# Substitutions in a minibinder against B9 domain-containing protein 1

The starting design was a 64-residue minibinder of two helices joined by a loop, modelled against B9 domain-containing protein 1 from Apocrita.

Target sequence: MSSGEFYVCVTGSIEYGLFYEIDNAYCKYRYHFGDDWSIVAGIEEGITQMCKCSNDARRLAVWNFPVDVTFKSMNPYGWPQIVLSIYGLDVFGHDIVKGYGVCRLPLTSGRHEKEISVYVPESSSKLQQFAAWLTGRRPELIEPSILASGSGRELTRMRAQGSITMTFNIVLKDFYKLGYDNGERDKYTMTH

Starting binder: DDDEFEFEDDDELFEALFIAMIALEDYIEDGPPPGMTPDEFERELERMFQNVIRLLEEYERRRQ

On helix 1, binder Phe18 sat among target Tyr100, Tyr119, Val120, Pro121, Leu127 and Met158, while binder Asp26, Tyr27 and Asp30 gathered around target Arg104. Helix 2 ran from target Tyr77 past Arg138 to Ser124.

All structures and binding effects here came from calculation, not experiment. Each mutant carried two binder substitutions and was compared with the parent, the best design up to that point.

## Glu25Phe + Leu45Tyr

Glu25 in helix 1 lay against target Leu155, while Leu45 in helix 2 had no steady partner. With Glu25Phe + Leu45Tyr present, predicted binding appeared diminished. No reliable bound structure emerged. The two rings may have been too bulky, but neither could be blamed alone.

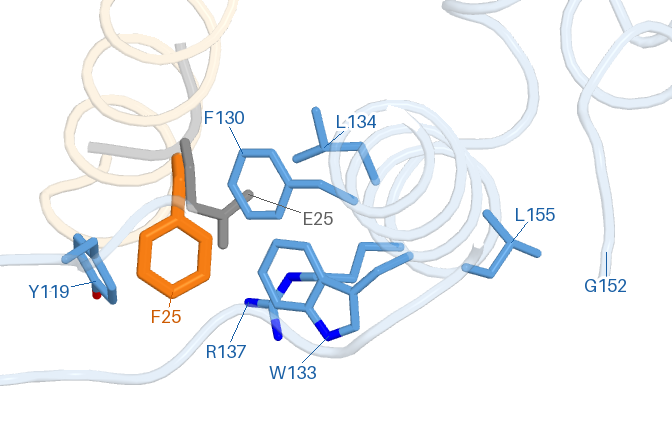
Glu25Phe near target Phe130, Leu134 and Leu155, with the old side chain gray, the new one orange and target residues blue. In every panel, a dashed line is a polar contact in that particular model; the text follows the consensus of the predictions, so the two can differ.

## Glu25Leu + Arg43Phe

This mutant again replaced Glu25, beside target Leu155, along with Arg43, which made no lasting contact from helix 2. Its predicted affinity was similar to the parent's, and it was not kept. Leu25 reached target Phe130 as well as Leu155, a plausible setting for an aliphatic side chain, while Phe43 found no partner.

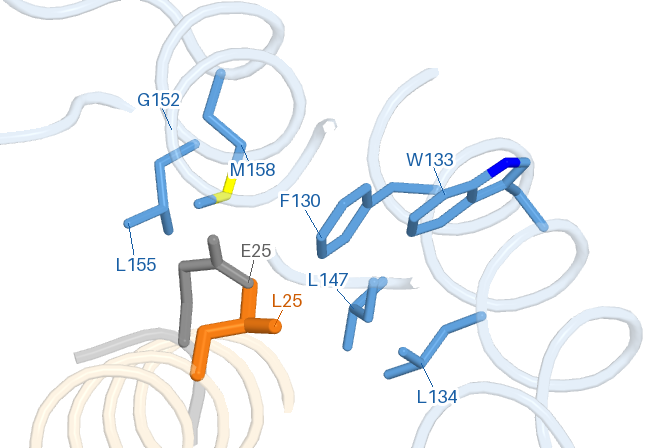
Glu25Leu beside target Phe130, Leu147 and Leu155.

## Phe18Gln + Glu40Arg

Phe18 filled the hydrophobic site around target Pro121, and Glu40 in helix 2 hydrogen-bonded to target Tyr77. Put simply, the pair was predicted to make the binder stick less tightly. The mutant could not be placed with confidence. Polar glutamine was probably a poor replacement for the ring, though Arg40 may also have contributed.

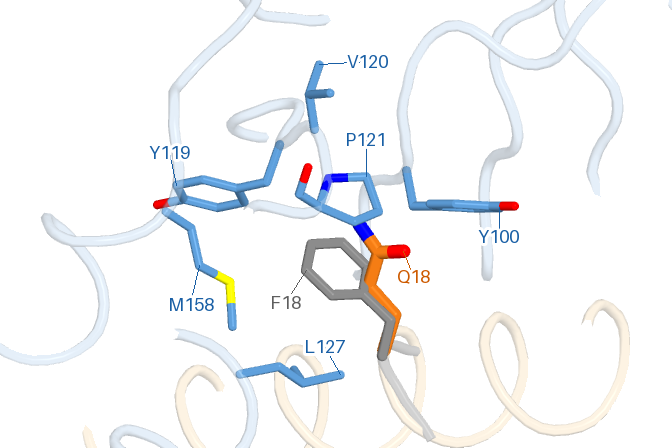
Phe18Gln, laid onto the parent's pose, among target Tyr100, Pro121 and Leu127.

## Glu15Pro + Glu60Leu

Glu15 in helix 1 leaned on target Tyr100 and hydrogen-bonded to it, while Glu60, late in helix 2, grazed target Gln128. In the prediction, these substitutions seemed to hurt binding. The bound arrangement was uncertain. Proline cannot make that side-chain hydrogen bond and may also have distorted the helix.

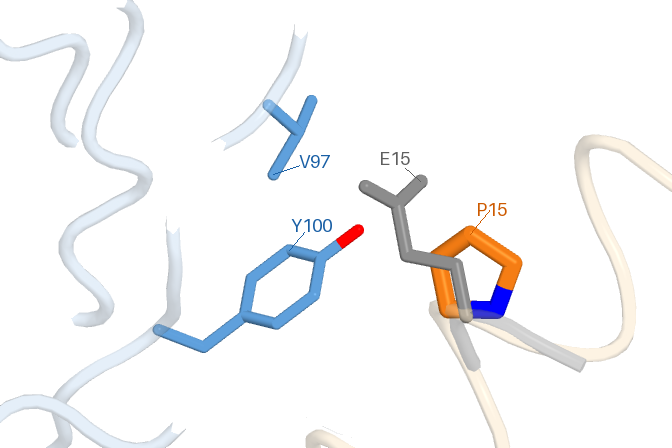
Glu15Pro near target Val97 and Tyr100.

## Glu15Asp + Tyr27Ala

Here Glu15, the partner of target Tyr100, was shortened, and Tyr27 gave up the ring that rested on target Arg104. The mutant lost predicted affinity and yielded no dependable complex. Aspartate keeps the charge with less reach, and alanine offers little surface, so either could have been responsible.

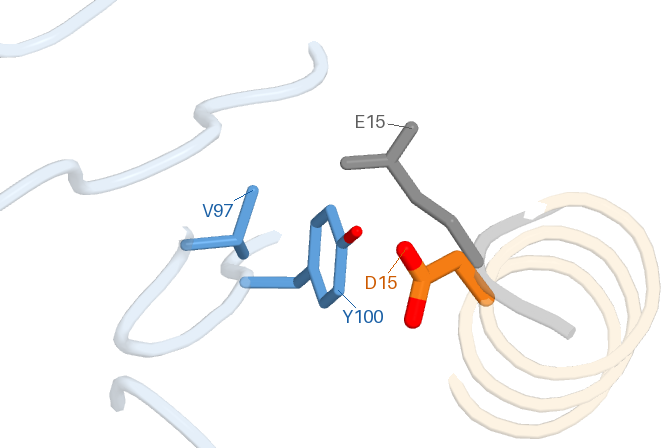
Glu15Asp near target Val97 and Tyr100.

## Arg47Asp + Phe49Leu

On helix 2, Arg47 only brushed target Tyr77, and Phe49 lay against target Arg138. In the presence of Arg47Asp + Phe49Leu, modelled binding appeared greatly enhanced, and this mutant became the parent.

Asp47 hydrogen-bonded to target Tyr77, taking over from binder Glu40, and Leu49 touched target Leu141 as well as Arg138. A carboxylate is a good acceptor for a tyrosine hydroxyl, which may explain the gain, but the two contributions were not separated.

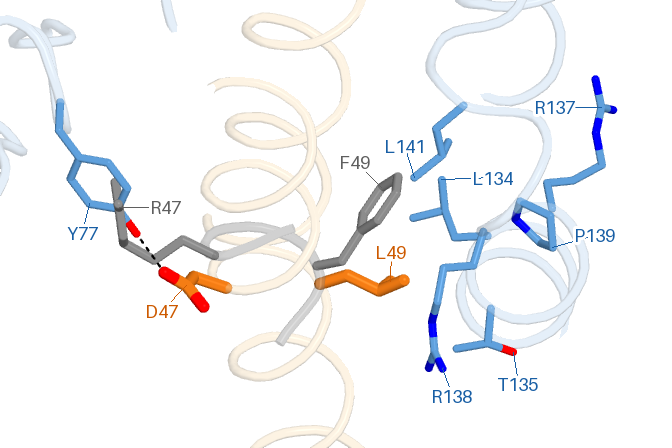
Arg47Asp + Phe49Leu with target Tyr77, Arg138 and Leu141.

## Leu17Ala + Glu44Gly

In this parent, Leu17 of helix 1 skimmed target Leu127. Glu44 of helix 2 pressed against target Tyr77 and hydrogen-bonded to the Gly78 backbone. Computed affinity was lower for the mutant. Ala17 had no steady contact, Gly44 lost the bond and most of the packing, and binder Tyr27 left target Arg104. Glycine may also have loosened the helix.

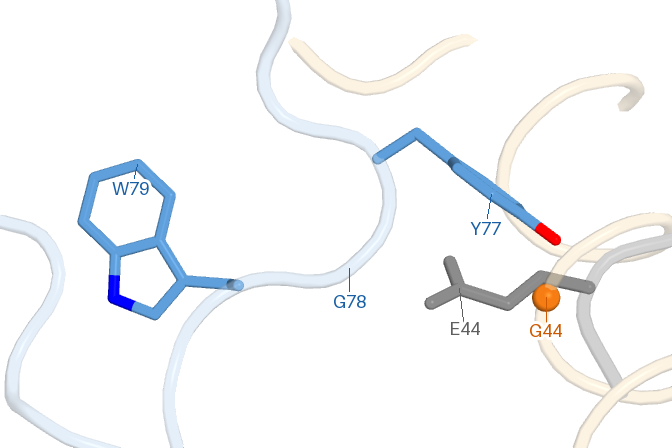
Glu44Gly beside target Tyr77, Gly78 and Trp79.

## Phe18Tyr + Glu25Asp

This mutant added a hydroxyl to Phe18, in the site around target Pro121, and shortened Glu25, next to target Leu155. The binder was predicted to stick far less tightly. Tyr18 hydrogen-bonded to the target Val120 backbone but lost Tyr119, and Asp25 merely grazed target Thr156. The new bond may not have repaid the cost of burying a polar group, and lost packing at position 25 could have added to the penalty.

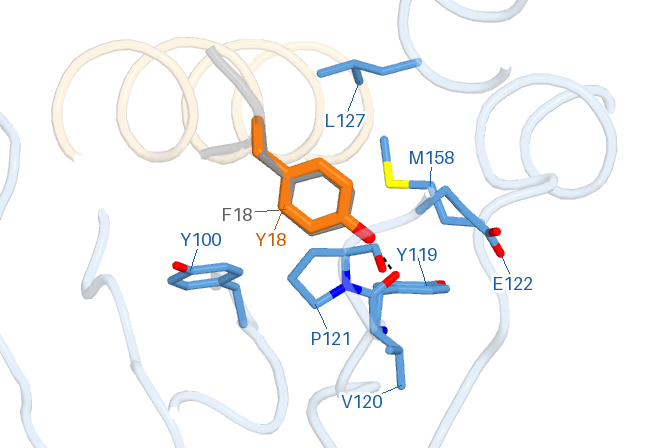
Phe18Tyr among target Tyr119, Val120 and Pro121.

## Glu15Gln + Glu60Leu

Two acids were neutralized: Glu15, bonded to target Tyr100, and Glu60, at the fringe of target Gln128. The pair seemed to hurt modelled binding. Yet both new residues kept the old contacts, and binder Leu17 settled against target Leu127, so the contacts did not explain the decline.

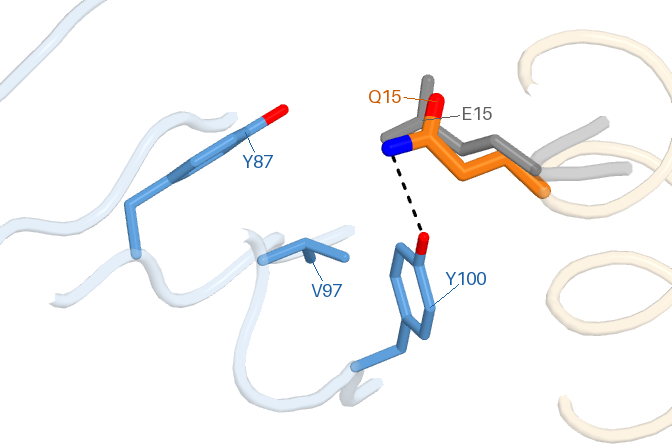
Glu15Gln near target Tyr87, Val97 and Tyr100.

## Glu29Asn + Leu49Tyr

Glu29 in helix 1 had no regular partner, while Leu49 touched target Arg138 and Leu141. The mutant roughly kept its predicted affinity, and the parent stayed. Asn29 brushed target Arg153, and Tyr49 lay against target Leu134, Thr135 and Arg138, suggesting that this position had room for a ring.

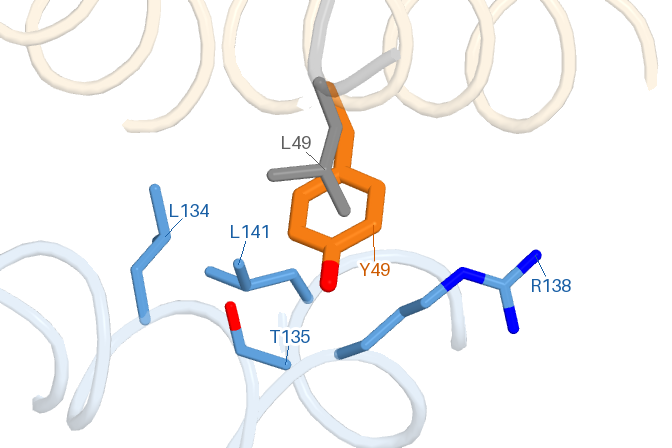
Leu49Tyr among target Leu134, Thr135, Arg138 and Leu141.

## Ala23Val + Asp47Gln

Ala23 in helix 1 hydrogen-bonded through its backbone to target Gln81, and Asp47 bonded to target Tyr77. With both replaced, computed binding appeared diminished. Val23 kept its bond and reached target His32, but Gln47 let go of target Tyr77, which returned to binder Glu40. This pointed to a useful role for Asp47, although valine's poor helix propensity could also have mattered.

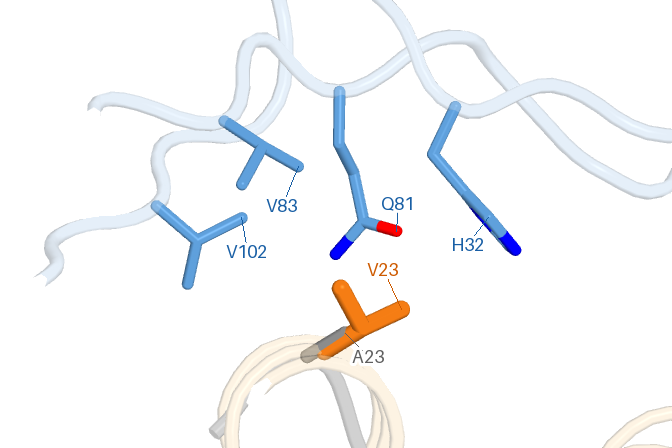
Ala23Val near target His32, Gln81 and Val83.

## Tyr27Phe + Asp30Glu

Near the end of helix 1, Tyr27 hydrogen-bonded to the target Trp79 backbone and rested on target Arg104, with which Asp30 formed a salt bridge. Predicted affinity was far lower than the parent's, and no trustworthy pose was found. Phenylalanine lacks the hydroxyl needed for the backbone bond, a plausible cause that this pair did not isolate.

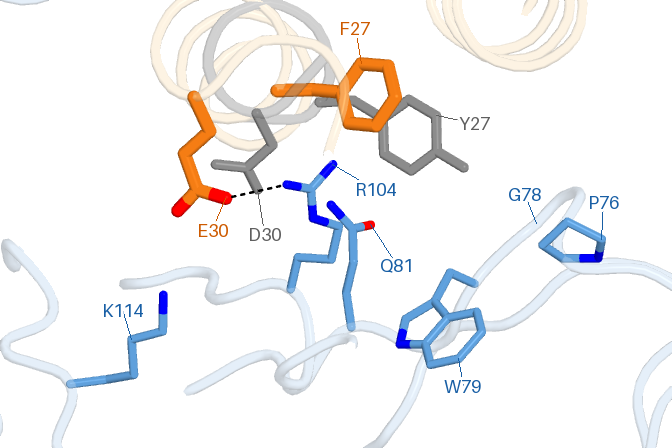
Tyr27Phe + Asp30Glu with target Trp79, Arg104 and Lys114.

## Ile22Met + Glu42Arg

Ile22 in helix 1 touched target Tyr100, Val102 and Tyr119, and Glu42 in helix 2 touched target Ile142. In short, the mutant was expected to stick about as before, and it was not carried forward. Met22 added target Gly101 and Leu155, while Arg42 stayed on target Ile142 despite the reversed charge. Broader contact brought no evident net benefit.

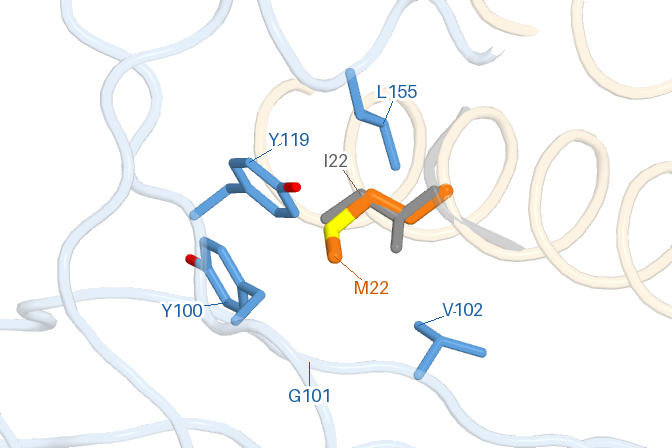
Ile22Met among target Tyr100, Val102 and Leu155.

## Leu24Val + Leu56Lys

Leu24 in helix 1 met target Leu134, and Leu56 in helix 2 met target Ala131. By calculation, the pair seemed to weaken binding. Both contacts survived and Lys56 added target Ala132, but among other shifts, binder Ala23 lost its bond to target Gln81. A charged lysine may have been ill suited to two nonpolar alanines.

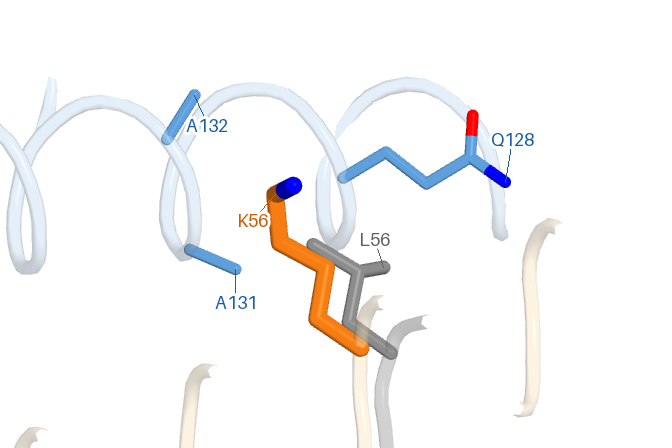
Leu56Lys beside target Gln128, Ala131 and Ala132.

## Glu44Ile + Leu45Ala

Glu44 engaged target Tyr77 and the Gly78 backbone, while its neighbor Leu45 just reached target Leu141. The mutant suffered a large loss of predicted affinity, and its placement was unresolved. Like glycine earlier, isoleucine could not supply glutamate's hydrogen bond, a possible common cause. Trimming Leu45 may have added to the loss.

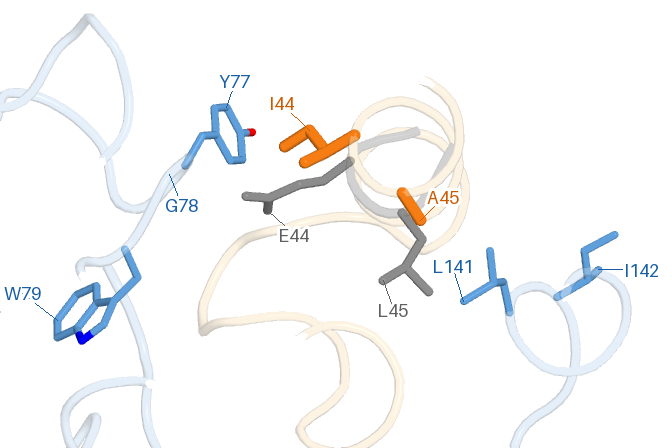
Glu44Ile + Leu45Ala near target Tyr77, Gly78 and Leu141.

## Ile22Leu + Glu25Leu

Ile22 lay against target Tyr100, Val102 and Tyr119, and Glu25, one turn along, against target Leu155. With both leucines present, predicted binding appeared enhanced, and this mutant became the parent.

Leu22 retained target Tyr100 and Val102, Leu25 met target Phe130, and binder Asp26 gained target Cys103. Since Glu25Leu had made little difference alongside Arg43Phe, the benefit may have come from Leu22 or from the leucines fitting this hydrophobic surface together.

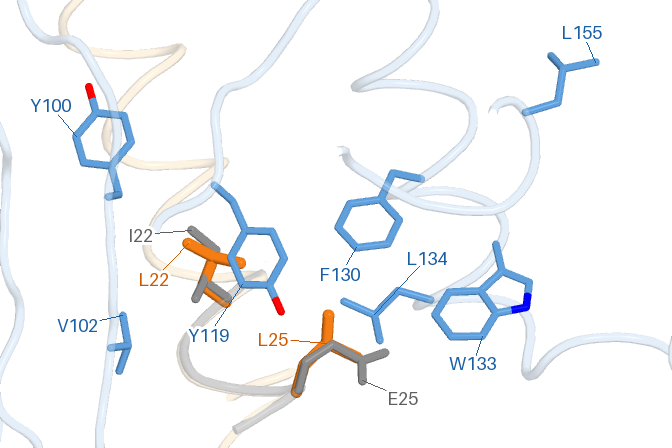
Ile22Leu + Glu25Leu with target Tyr100, Val102 and Phe130.

## Asp30Glu + Arg63Gln

Asp30 formed a salt bridge with target Arg104, and Arg63, at the end of helix 2, lightly touched target Ser124. Computed affinity was higher than the parent's, and both substitutions were kept.

Glu30 still lay against target Arg104, hydrogen-bonding to it through the binder backbone, but now made its salt bridge with target Lys114. Gln63 only skimmed target Gln128. The longer acid's reach may have helped, which also suggested that Tyr27Phe was the likelier liability in the earlier pairing.

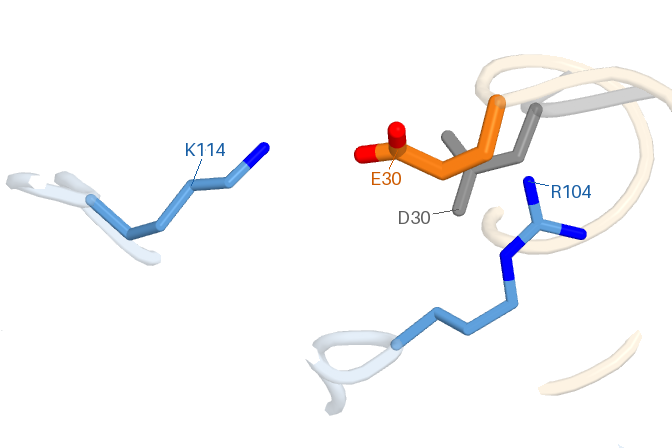
Asp30Glu with target Arg104 and Lys114.

## What the predictions favor

The best design carried Ile22Leu + Glu25Leu + Asp30Glu + Arg47Asp + Phe49Leu + Arg63Gln. Its predicted binding was far better than the starting design's, and its interface was modelled with confidence.

Final binder: DDDEFEFEDDDELFEALFIAMLALLDYIEEGPPPGMTPDEFERELEDMLQNVIRLLEEYERRQQ

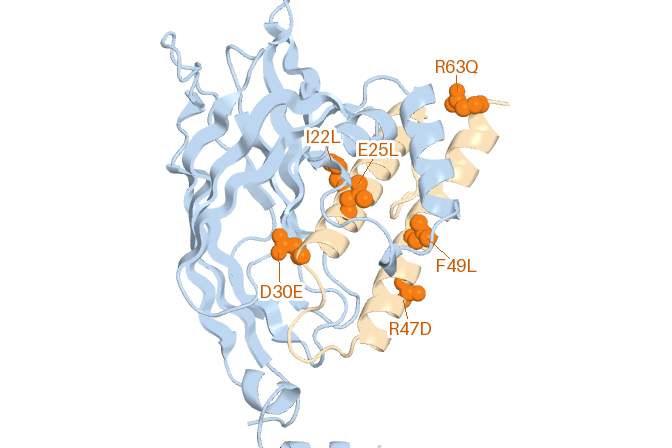
The final complex, with the target pale blue, the binder pale orange and side chains that differ from the start as orange spheres.

The predictions favored a hydrophobic face on helix 1, with Phe18 in the site around target Pro121, Leu22 on target Tyr100 and Val102, and Leu25 by target Leu147. Polar contacts flanked it: Glu15 with target Tyr100, Tyr27 with the target Trp79 backbone, and Glu30 with target Arg104 and Lys114. On helix 2, they favored acids at 44 and 47 facing target Tyr77 and Gly78, and leucines at 49 and 56 along the target helix bearing Ala131 and Leu134.

Because substitutions came in pairs, the cautions remain inferences. The predictions argued against adding polarity at binder position 18, replacing Glu15 or Glu44, removing the Tyr27 hydroxyl or the Asp47 carboxylate, and putting a positive charge at position 56.